The target is the bacterial very short patch repair endonuclease: MERQRRKDTAPEVAVRRVLRTLGRRYRLNPPDLPGSPDVANKGERWAVFVHGCYWHQHPGCRRATVPANNRAWWIAKFEKNRERDARKVADLEALGFEVAVVWECETRSEDLLRERLERWLSSAAPAHAQSSGPRNT

The starting binder was a nanobody, numbered here sequentially along its chain: QVQLQESGGGLVQAGGSLRLSCAASGSRFSINSMGWYRQAPGKLRELVAAINIDGNTNYADSVKGRFTISRDNAKNTVYLQMNSLKAEDTAVYYCNAIRGMGRHAGDYWGQGTQVTVSS

The two are predicted to dock like this:
Amino acid sequence: MERQRRKDTAPEVAVRRVLRTLGRRYRLNPPDLPGSPDVANKGERWAVFVHGCYWHQHPGCRRATVPANNRAWWIAKFEKNRERDARKVADLEALGFEVAVVWECETRSEDLLRERLERWLSSAAPAHAQSSGPRNT
Amino acid sequence: QVQLQESGGGLVQAGGSLRLSCAASGSRFSINSMGWYRQAPGKLRELVAAINIDGNTNYADSVKGRFTISRDNAKNTVYLQMNSLKAEDTAVYYCNAIRGMGRHAGDYWGQGTQVTVSS
């Protein structure tokens, strides 16, 4: 699997485009963050993983097939991938990041992707961004 | 934190039916995918059925035509209707939920519920 192609895949490009439309700044693959997120913003404390549905085995997705040949080996391989994916998210959350996993199949409609990312980003900060706050004046 | 509460397991005769339920609590955002996995002693945990937020499903070949997964997005609840049960369906059934976004994104599992199919 080539890492260069994963950085430039159509789902990754779609996520970056939507983030720019929302006016959000980010860095690609920041080397100093655990878990190797596809994009992140350290100042705002959020990170996004873009997962291919086959390789990361998106439950309920038609793309999450298991090869018939050597099936038990593939099931074990995919379970290991799933455990690694969960650990990557947990490591970032332990550093205080809000994390999103965007599945390949979720990038086919940029309108829906935008709505989902916008909702997530507006709720990712601690509740102080949503508070009206008492007026002391 | 997402917490999963399973119900509906138990003992049933071969050819009978059970309906499993799993409710996800502690989430104000839609769960991306929910599903059921099972594990019999000495075997790998395997997918039984899963359903994503868009209503698309996948099933293990061994249960197709006998099991039906559904979800209620408003309740963050997934159901597994299990018909024509066989002894081979005996296992601990685990609810699974994936929260793709929000506080505590990730992969959540229930404690499991025993399903035992007797002859």
């Amino acid at each position: 699997m080539e890492r260069q192609r994963r950085k430039d895949t159509a789902p990754e490009v779609a996520v970056r485009r939507v983030l720019r439309t929302l006016g959000r700044r980010y860095r690609l693959n920041p080397p100093d963050l655990p878990g190797s997120p596809d994009v992140a913003n350290k100042g705002e404390r959020w990170a996004v993983f873009v997962h291919g549905c086959y390789w990361h085995q998106h439950p309920g997705c038609r793309r999450a097939t298991v090869p018939a040949n050597n099936r038990a080996w593939w099931i074990a391989k995919f379970e290991k991938n799933r455990e690694r994916d969960a650990r990557k998210v947990a490591d970032l959350e332990a550093l205080g990041f809000e994390v999103a996993v965007v599945w390949e199949c979720e990038t086919r409609s940029e309108d829906l992707l935008r709505e989902r990312l916008e909702r997530w980003l507006s709720s990712a900060a601690p509740a102080h961004a949503q508070s009206s706050g008492p007026r002391n004046t | 934190q997402v917490q999963l509460q399973e119900s509906g397991g138990g003992l049933v005769q071969a050819g009978g039916s059970l309906r499993l339920s799993c409710a996800a609590s502690g989430s104000r955002f839609s769960i991306n995918s929910m599903g059921w996995y099972r594990q019999a002693p000495g075997k790998l945990r395997e997918l039984v059925a899963a359903i994503n937020i868009d209503g698309n499903t996948n099933y293990a070949d061994s249960v197709k035509g006998r099991f039906t997964i559904s979800r209620d997005n408003a309740k963050n609840t997934v159901y597994l209707q299990m018909n024509s049960l066989k002894a081979e369906d005996t296992a601990v059934y685990y609810c699974n939920a994936i929260r793709g976004m929000g506080r505590h994104a990730g992969d959540y599992w229930g404690q499991g519920t025993q399903v035992t199919v007797s002859s």

All structures were modelled, so every effect on binding is a prediction rather than a measurement.

The first step, Asp107Trp in the binder's CDR3, made the modelled interaction stronger. The aspartate had formed a salt bridge with the target's Arg82. Tryptophan still lay against that arginine and also reached the target's Gln57 and Pro59. This broader packing probably outweighed the loss of the salt bridge and of hydrogen bonds to Arg82 from the binder's Tyr37 and Asn96. Nearby, the binder's His104 gained a hydrogen bond to the target's Glu93, while Ala105 of the same CDR lost one. The variant became the current lead.

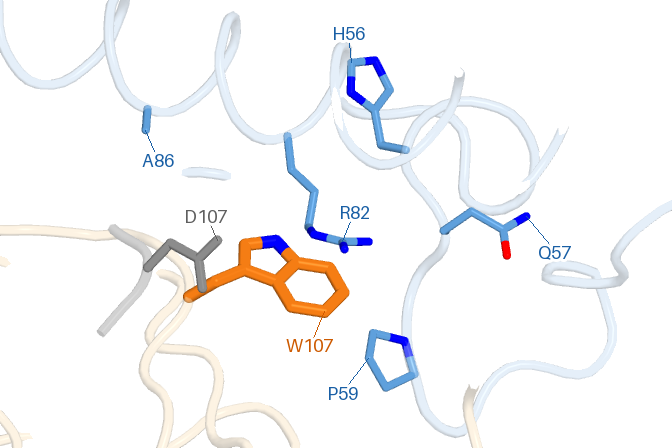
Asp107Trp with the target's Gln57, Pro59 and Arg82, showing the old side chain in gray, the new one in orange and target residues in blue. These views use one predicted model apiece and draw its polar contacts as dashes; the text follows the consensus of the predictions, so the two can differ.

His104Asn, also in CDR3, gave a poorer predicted binder and was dropped. Histidine had held the target's Glu93 through both backbone and side chain. Asparagine kept only the backbone hydrogen bond, perhaps because it has a shorter reach.

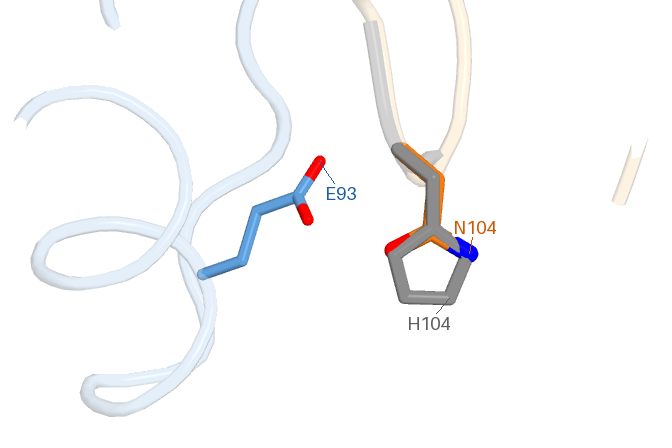
His104Asn beside the target's Glu93.

With Gly102Arg, the design ranked far worse. This CDR3 glycine had only brushed the target's Glu93, Glu98, Val99 and Trp120. Arginine found no firm partner, and the binder's neighbouring Met101 shifted from the target's Trp120 toward Val102. The loop may need glycine's small size or backbone freedom here.

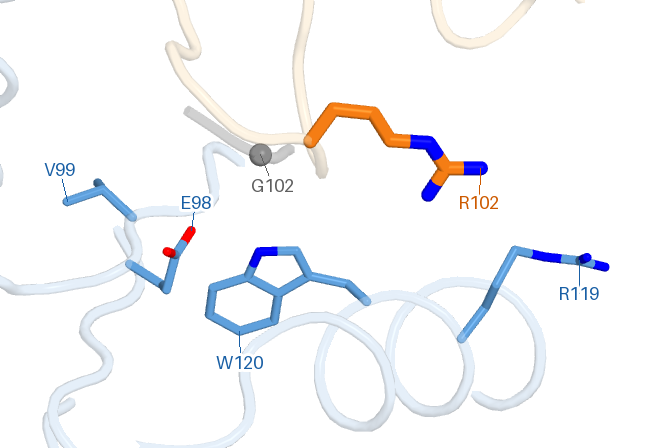
Gly102Arg among the target's Glu98, Val99, Arg119 and Trp120.

Next came Gly100Thr, which produced a better predicted binder. The CDR3 glycine had made a backbone-to-backbone hydrogen bond with Val101, in a strand of the target. Threonine preserved it and added packing against the same valine. That contact, and possibly a less flexible loop, seemed to make up for a lost salt bridge between the binder's Arg45 and the target's Glu79. Thr100 joined Trp107 in the current lead.

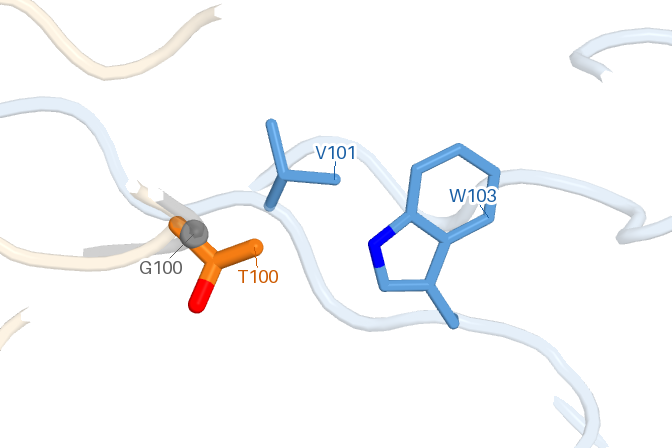
Gly100Thr next to the target's Val101 and Trp103.

After Ala50Ser in CDR2, the modelled interaction was much weaker. Alanine's methyl group had rested on Pro59 in a loop of the target, a nonpolar contact that a hydroxyl might suit poorly. The variant could not be placed reliably on the target, however, so the explanation remained tentative.

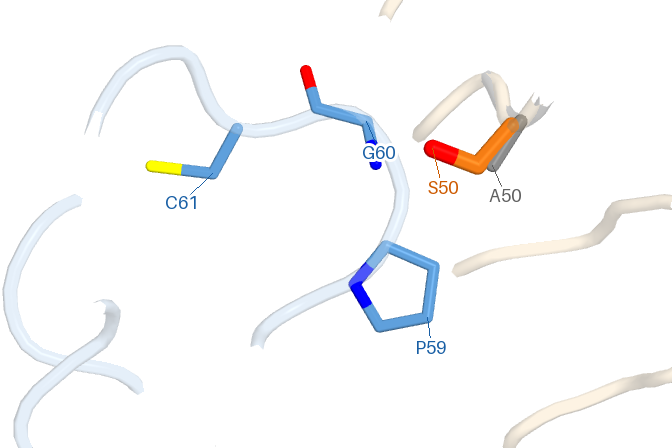
Ala50Ser, laid onto the earlier design's pose, with the target's Pro59, Gly60 and Cys61.

Ser33Asn in CDR1 ranked far worse. Serine had fitted against the same target loop, hydrogen bonding to His58 and the Pro59 backbone while touching the proline itself. Asparagine retained only the bond to that backbone. The binder's Asn52 and Asn58 also lost contacts with the target's Gly60, suggesting that the larger side chain disturbed the fit along the loop.

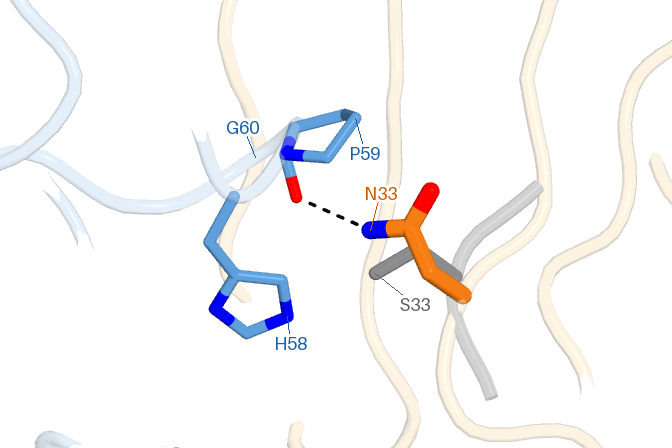
Ser33Asn against the target's His58, Pro59 and Gly60.

Thr100Ser left the modelled interaction essentially unchanged, and threonine stayed. Serine kept both the backbone bond and the packing with the target's Val101, and added a hydrogen bond to the target's Trp103. Either small side chain evidently served, so threonine's methyl group appeared dispensable.

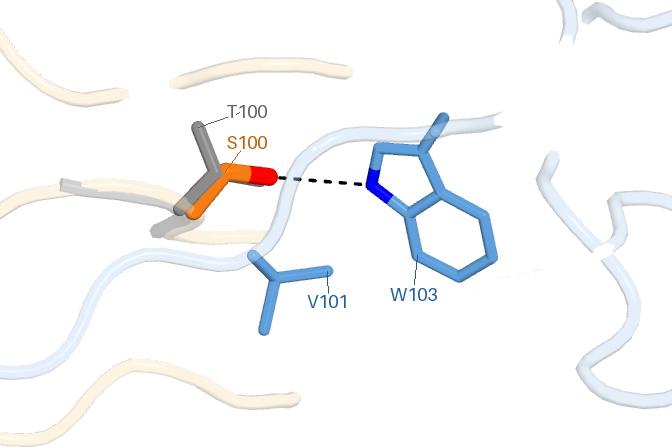
Thr100Ser with the target's Val101 and Trp103.

His104Asn was then repeated on the current lead, which now carried Thr100, and ranked about the same. As before, the side-chain bond to the target's Glu93 disappeared while the backbone bond survived. The contacts did not explain why the cost had gone, but the histidine's bond was apparently not essential in every background. His104 was retained.

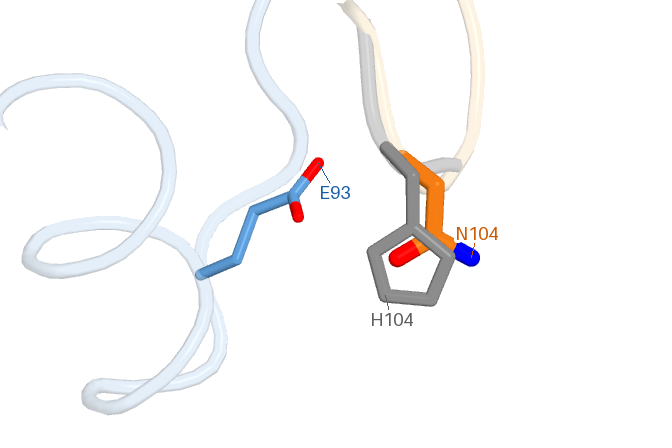
His104Asn and the target's Glu93.

The CDR2 mutation Asn52Tyr yielded a much poorer predicted binder. Asparagine had sat against the target's Gly60, where the absence of a side chain allows a close approach to the backbone. An aromatic ring may have been too large for that space, although the variant's position on the target was too uncertain to tell.

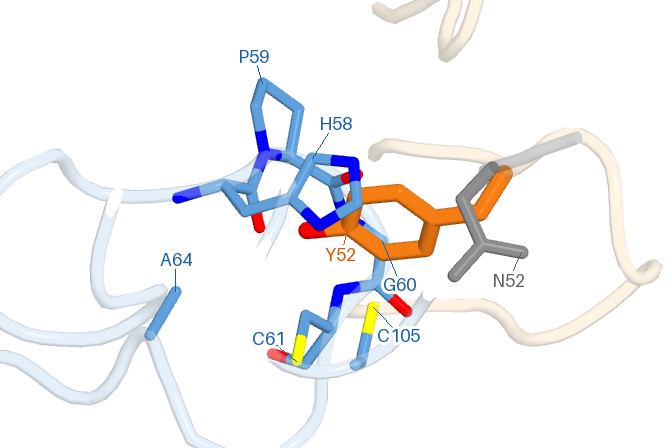
Asn52Tyr, laid onto the earlier design's pose, near the target's His58, Pro59, Gly60 and Cys61.

With Met101Trp in CDR3, the modelled interaction got weaker. Methionine had nestled among the target's Ala100, Arg116, Leu117 and Trp120, between strand and helix. Tryptophan touched all of these and the target's Val102 too, but the binder's Thr100 and Asn52 lost their packing on the target's Val101 and Gly60, respectively. A flexible chain probably fitted this hollow with less disturbance than a rigid ring.

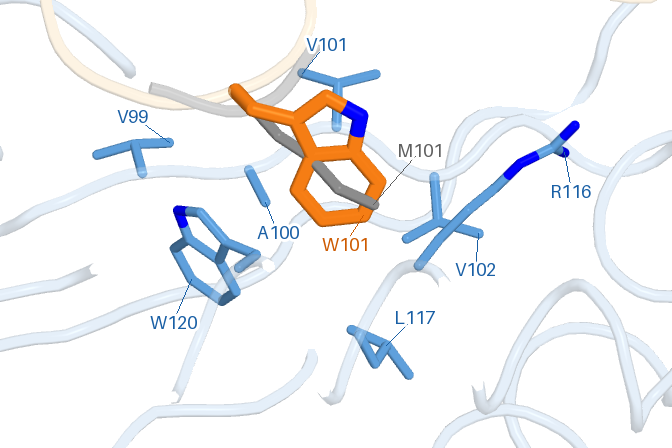
Met101Trp among the target's Ala100, Val102, Arg116, Leu117 and Trp120.

Ile53Leu in CDR2 was neither a better nor a poorer predicted binder, and was not adopted. Isoleucine had leaned on the target's Arg116, whereas leucine merely grazed it. That packing seemed to contribute little.

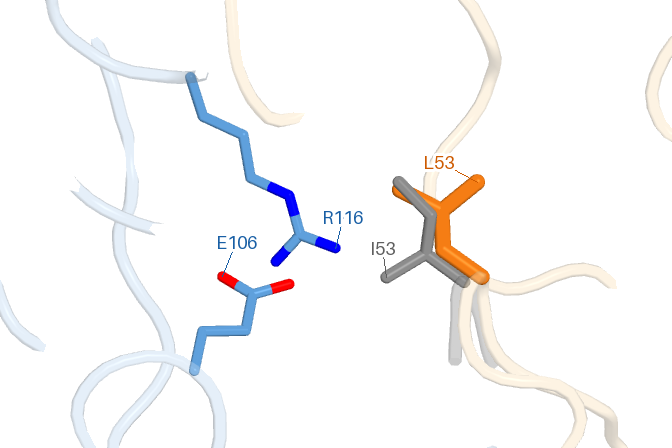
Ile53Leu near the target's Glu106 and Arg116.

For Arg103Leu in CDR3, the ranking held steady, and arginine remained. The mutation removed a salt bridge with the target's Glu98, leaving only glancing contact with Glu98 and Glu93. The salt bridge between the binder's Arg45 and the target's Glu79 returned, so the result could have reflected either compensation or an unimportant ion pair.

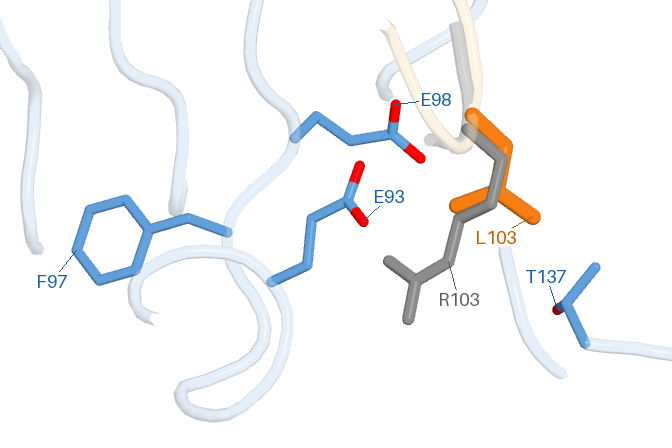
Arg103Leu with the target's Glu93, Phe97 and Glu98.

Gly102Tyr made the modelled interaction far weaker. Like arginine at this position, tyrosine only skimmed the target's Val99 and Trp120. The binder's Thr100 picked up hydrogen bonds, but its Ser33 and Asn52 lost contacts along the target's His58 to Gly60 loop. Two chemically different large residues had now fared badly, pointing to a constraint of space or backbone shape.

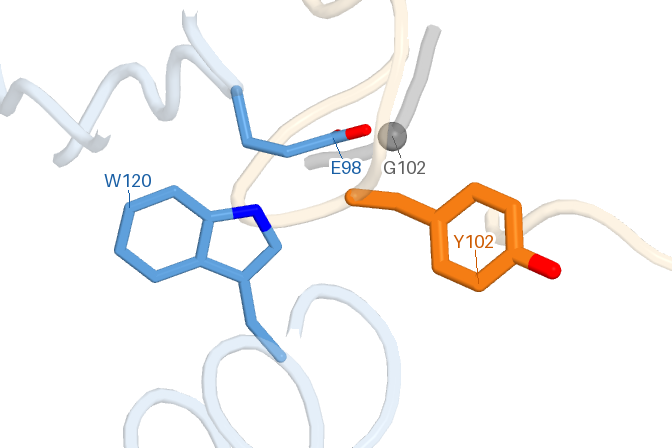
Gly102Tyr beside the target's Glu98 and Trp120.

Asn56Arg in CDR2 ranked level with the current lead and was set aside. Asparagine had hardly reached the target's Gly60. Arginine packed against the target's Cys105 but brought its positive charge close to the target's Arg108. The binder's Asn52 and Asn58 gained hydrogen bonds to the target loop while its Ser33 lost hold there, so gains and losses may have cancelled.

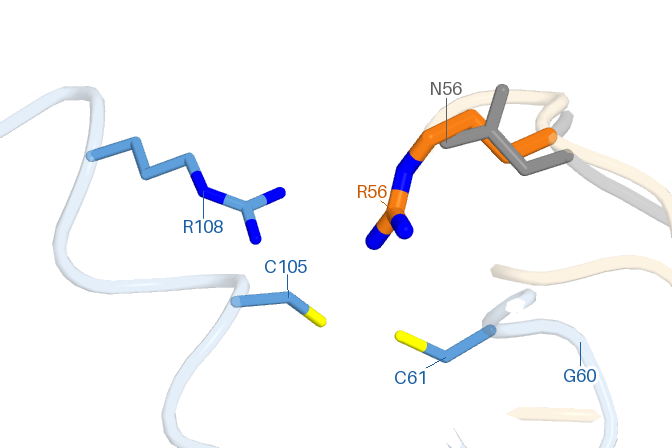
Asn56Arg near the target's Gly60, Cys61, Cys105 and Arg108.

Asn32Asp in CDR1 resulted in a poorer predicted binder. Asparagine had hydrogen bonded to the target's His58 and Glu106. Aspartate kept the histidine bond, but replaced an amide that could donate to Glu106 with a carboxylate that likely repelled it.

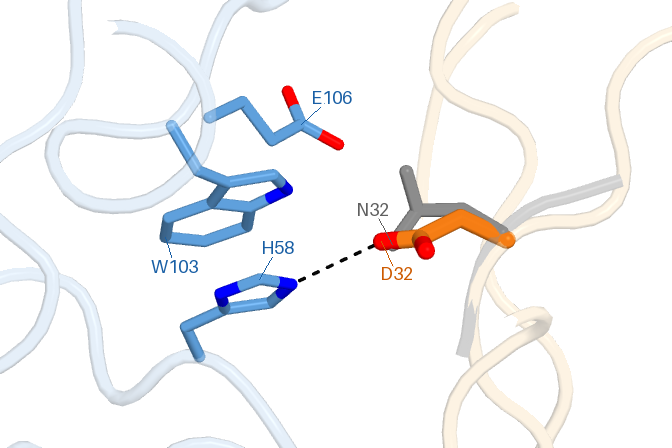
Asn32Asp with the target's His58, Trp103 and Glu106.

Arg103Gln had no appreciable effect on the ranking and was not kept. Glutamine, like leucine, gave up the salt bridge with the target's Glu98, this time with no new contact elsewhere. The ion pair therefore seemed to matter little, as is common for charges exposed to water.

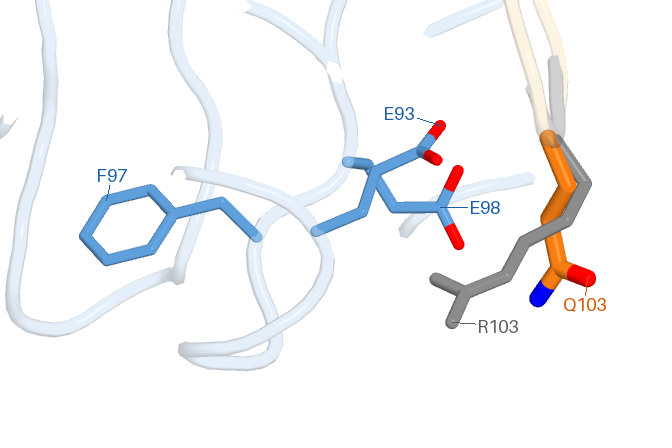
Arg103Gln beside the target's Glu93, Phe97 and Glu98.

With Ala105Val in CDR3, the modelled interaction got stronger. Alanine had scarcely reached the target's Val89, Glu93 and Val99. Valine packed against both target valines and made a backbone hydrogen bond to Glu93. The binder's Gly102 also paired its backbone with the target's Val99, and its Arg103 settled against the target's Glu98, although its His104 lost the side-chain bond to Glu93. Filling a small hydrophobic gap probably seated the loop more closely along the strand. This variant became the current lead.

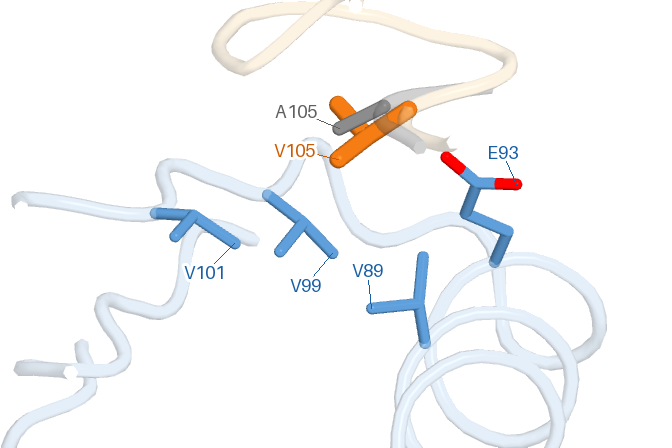
Ala105Val among the target's Val89, Glu93, Val99 and Val101.

The best design overall carried Gly100Thr + Ala105Val + Asp107Trp. It ranked far better than the starting nanobody, and its interface was predicted with confidence.

Its sequence was: QVQLQESGGGLVQAGGSLRLSCAASGSRFSINSMGWYRQAPGKLRELVAAINIDGNTNYADSVKGRFTISRDNAKNTVYLQMNSLKAEDTAVYYCNAIRTMGRHVGWYWGQGTQVTVSS

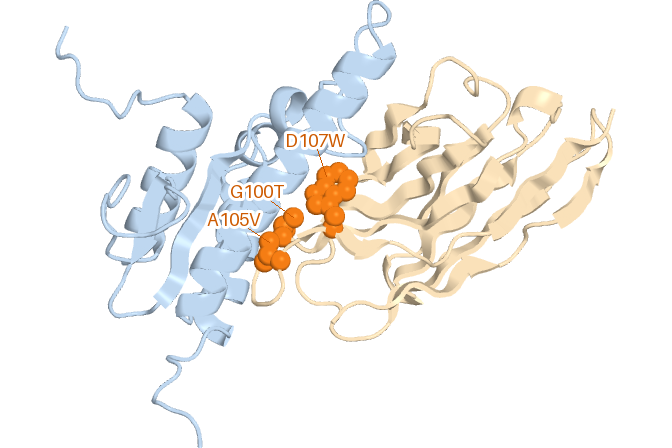
The whole final complex, with the target in pale blue, the binder in pale orange and the side chains that differ from the start as orange spheres.

For this target, the predictions favored a CDR3 lying along the strand that bears Val99 and Val101, held by backbone hydrogen bonds and closely fitted packing. In the binder, that meant threonine or serine at 100, flexible methionine at 101, glycine at 102, valine at 105, and tryptophan at 107 to span the target's Pro59 and Arg82. Against the target's His58 to Cys61 loop, they favored keeping the binder's compact Ser33, Ala50 and Asn52, with the neutral donor Asn32 facing the target's Glu106.

Binder positions 53, 56 and 103 tolerated the replacements tried, and 104 did so in one background. The changes to avoid, according to the predictions, were added bulk at 33, 52, 101 or 102, a hydroxyl at 50, and a negative charge at 32. Extra packing tended to help where the surrounding fit was preserved, and it appeared to count for more than the salt bridges at 103 and 107.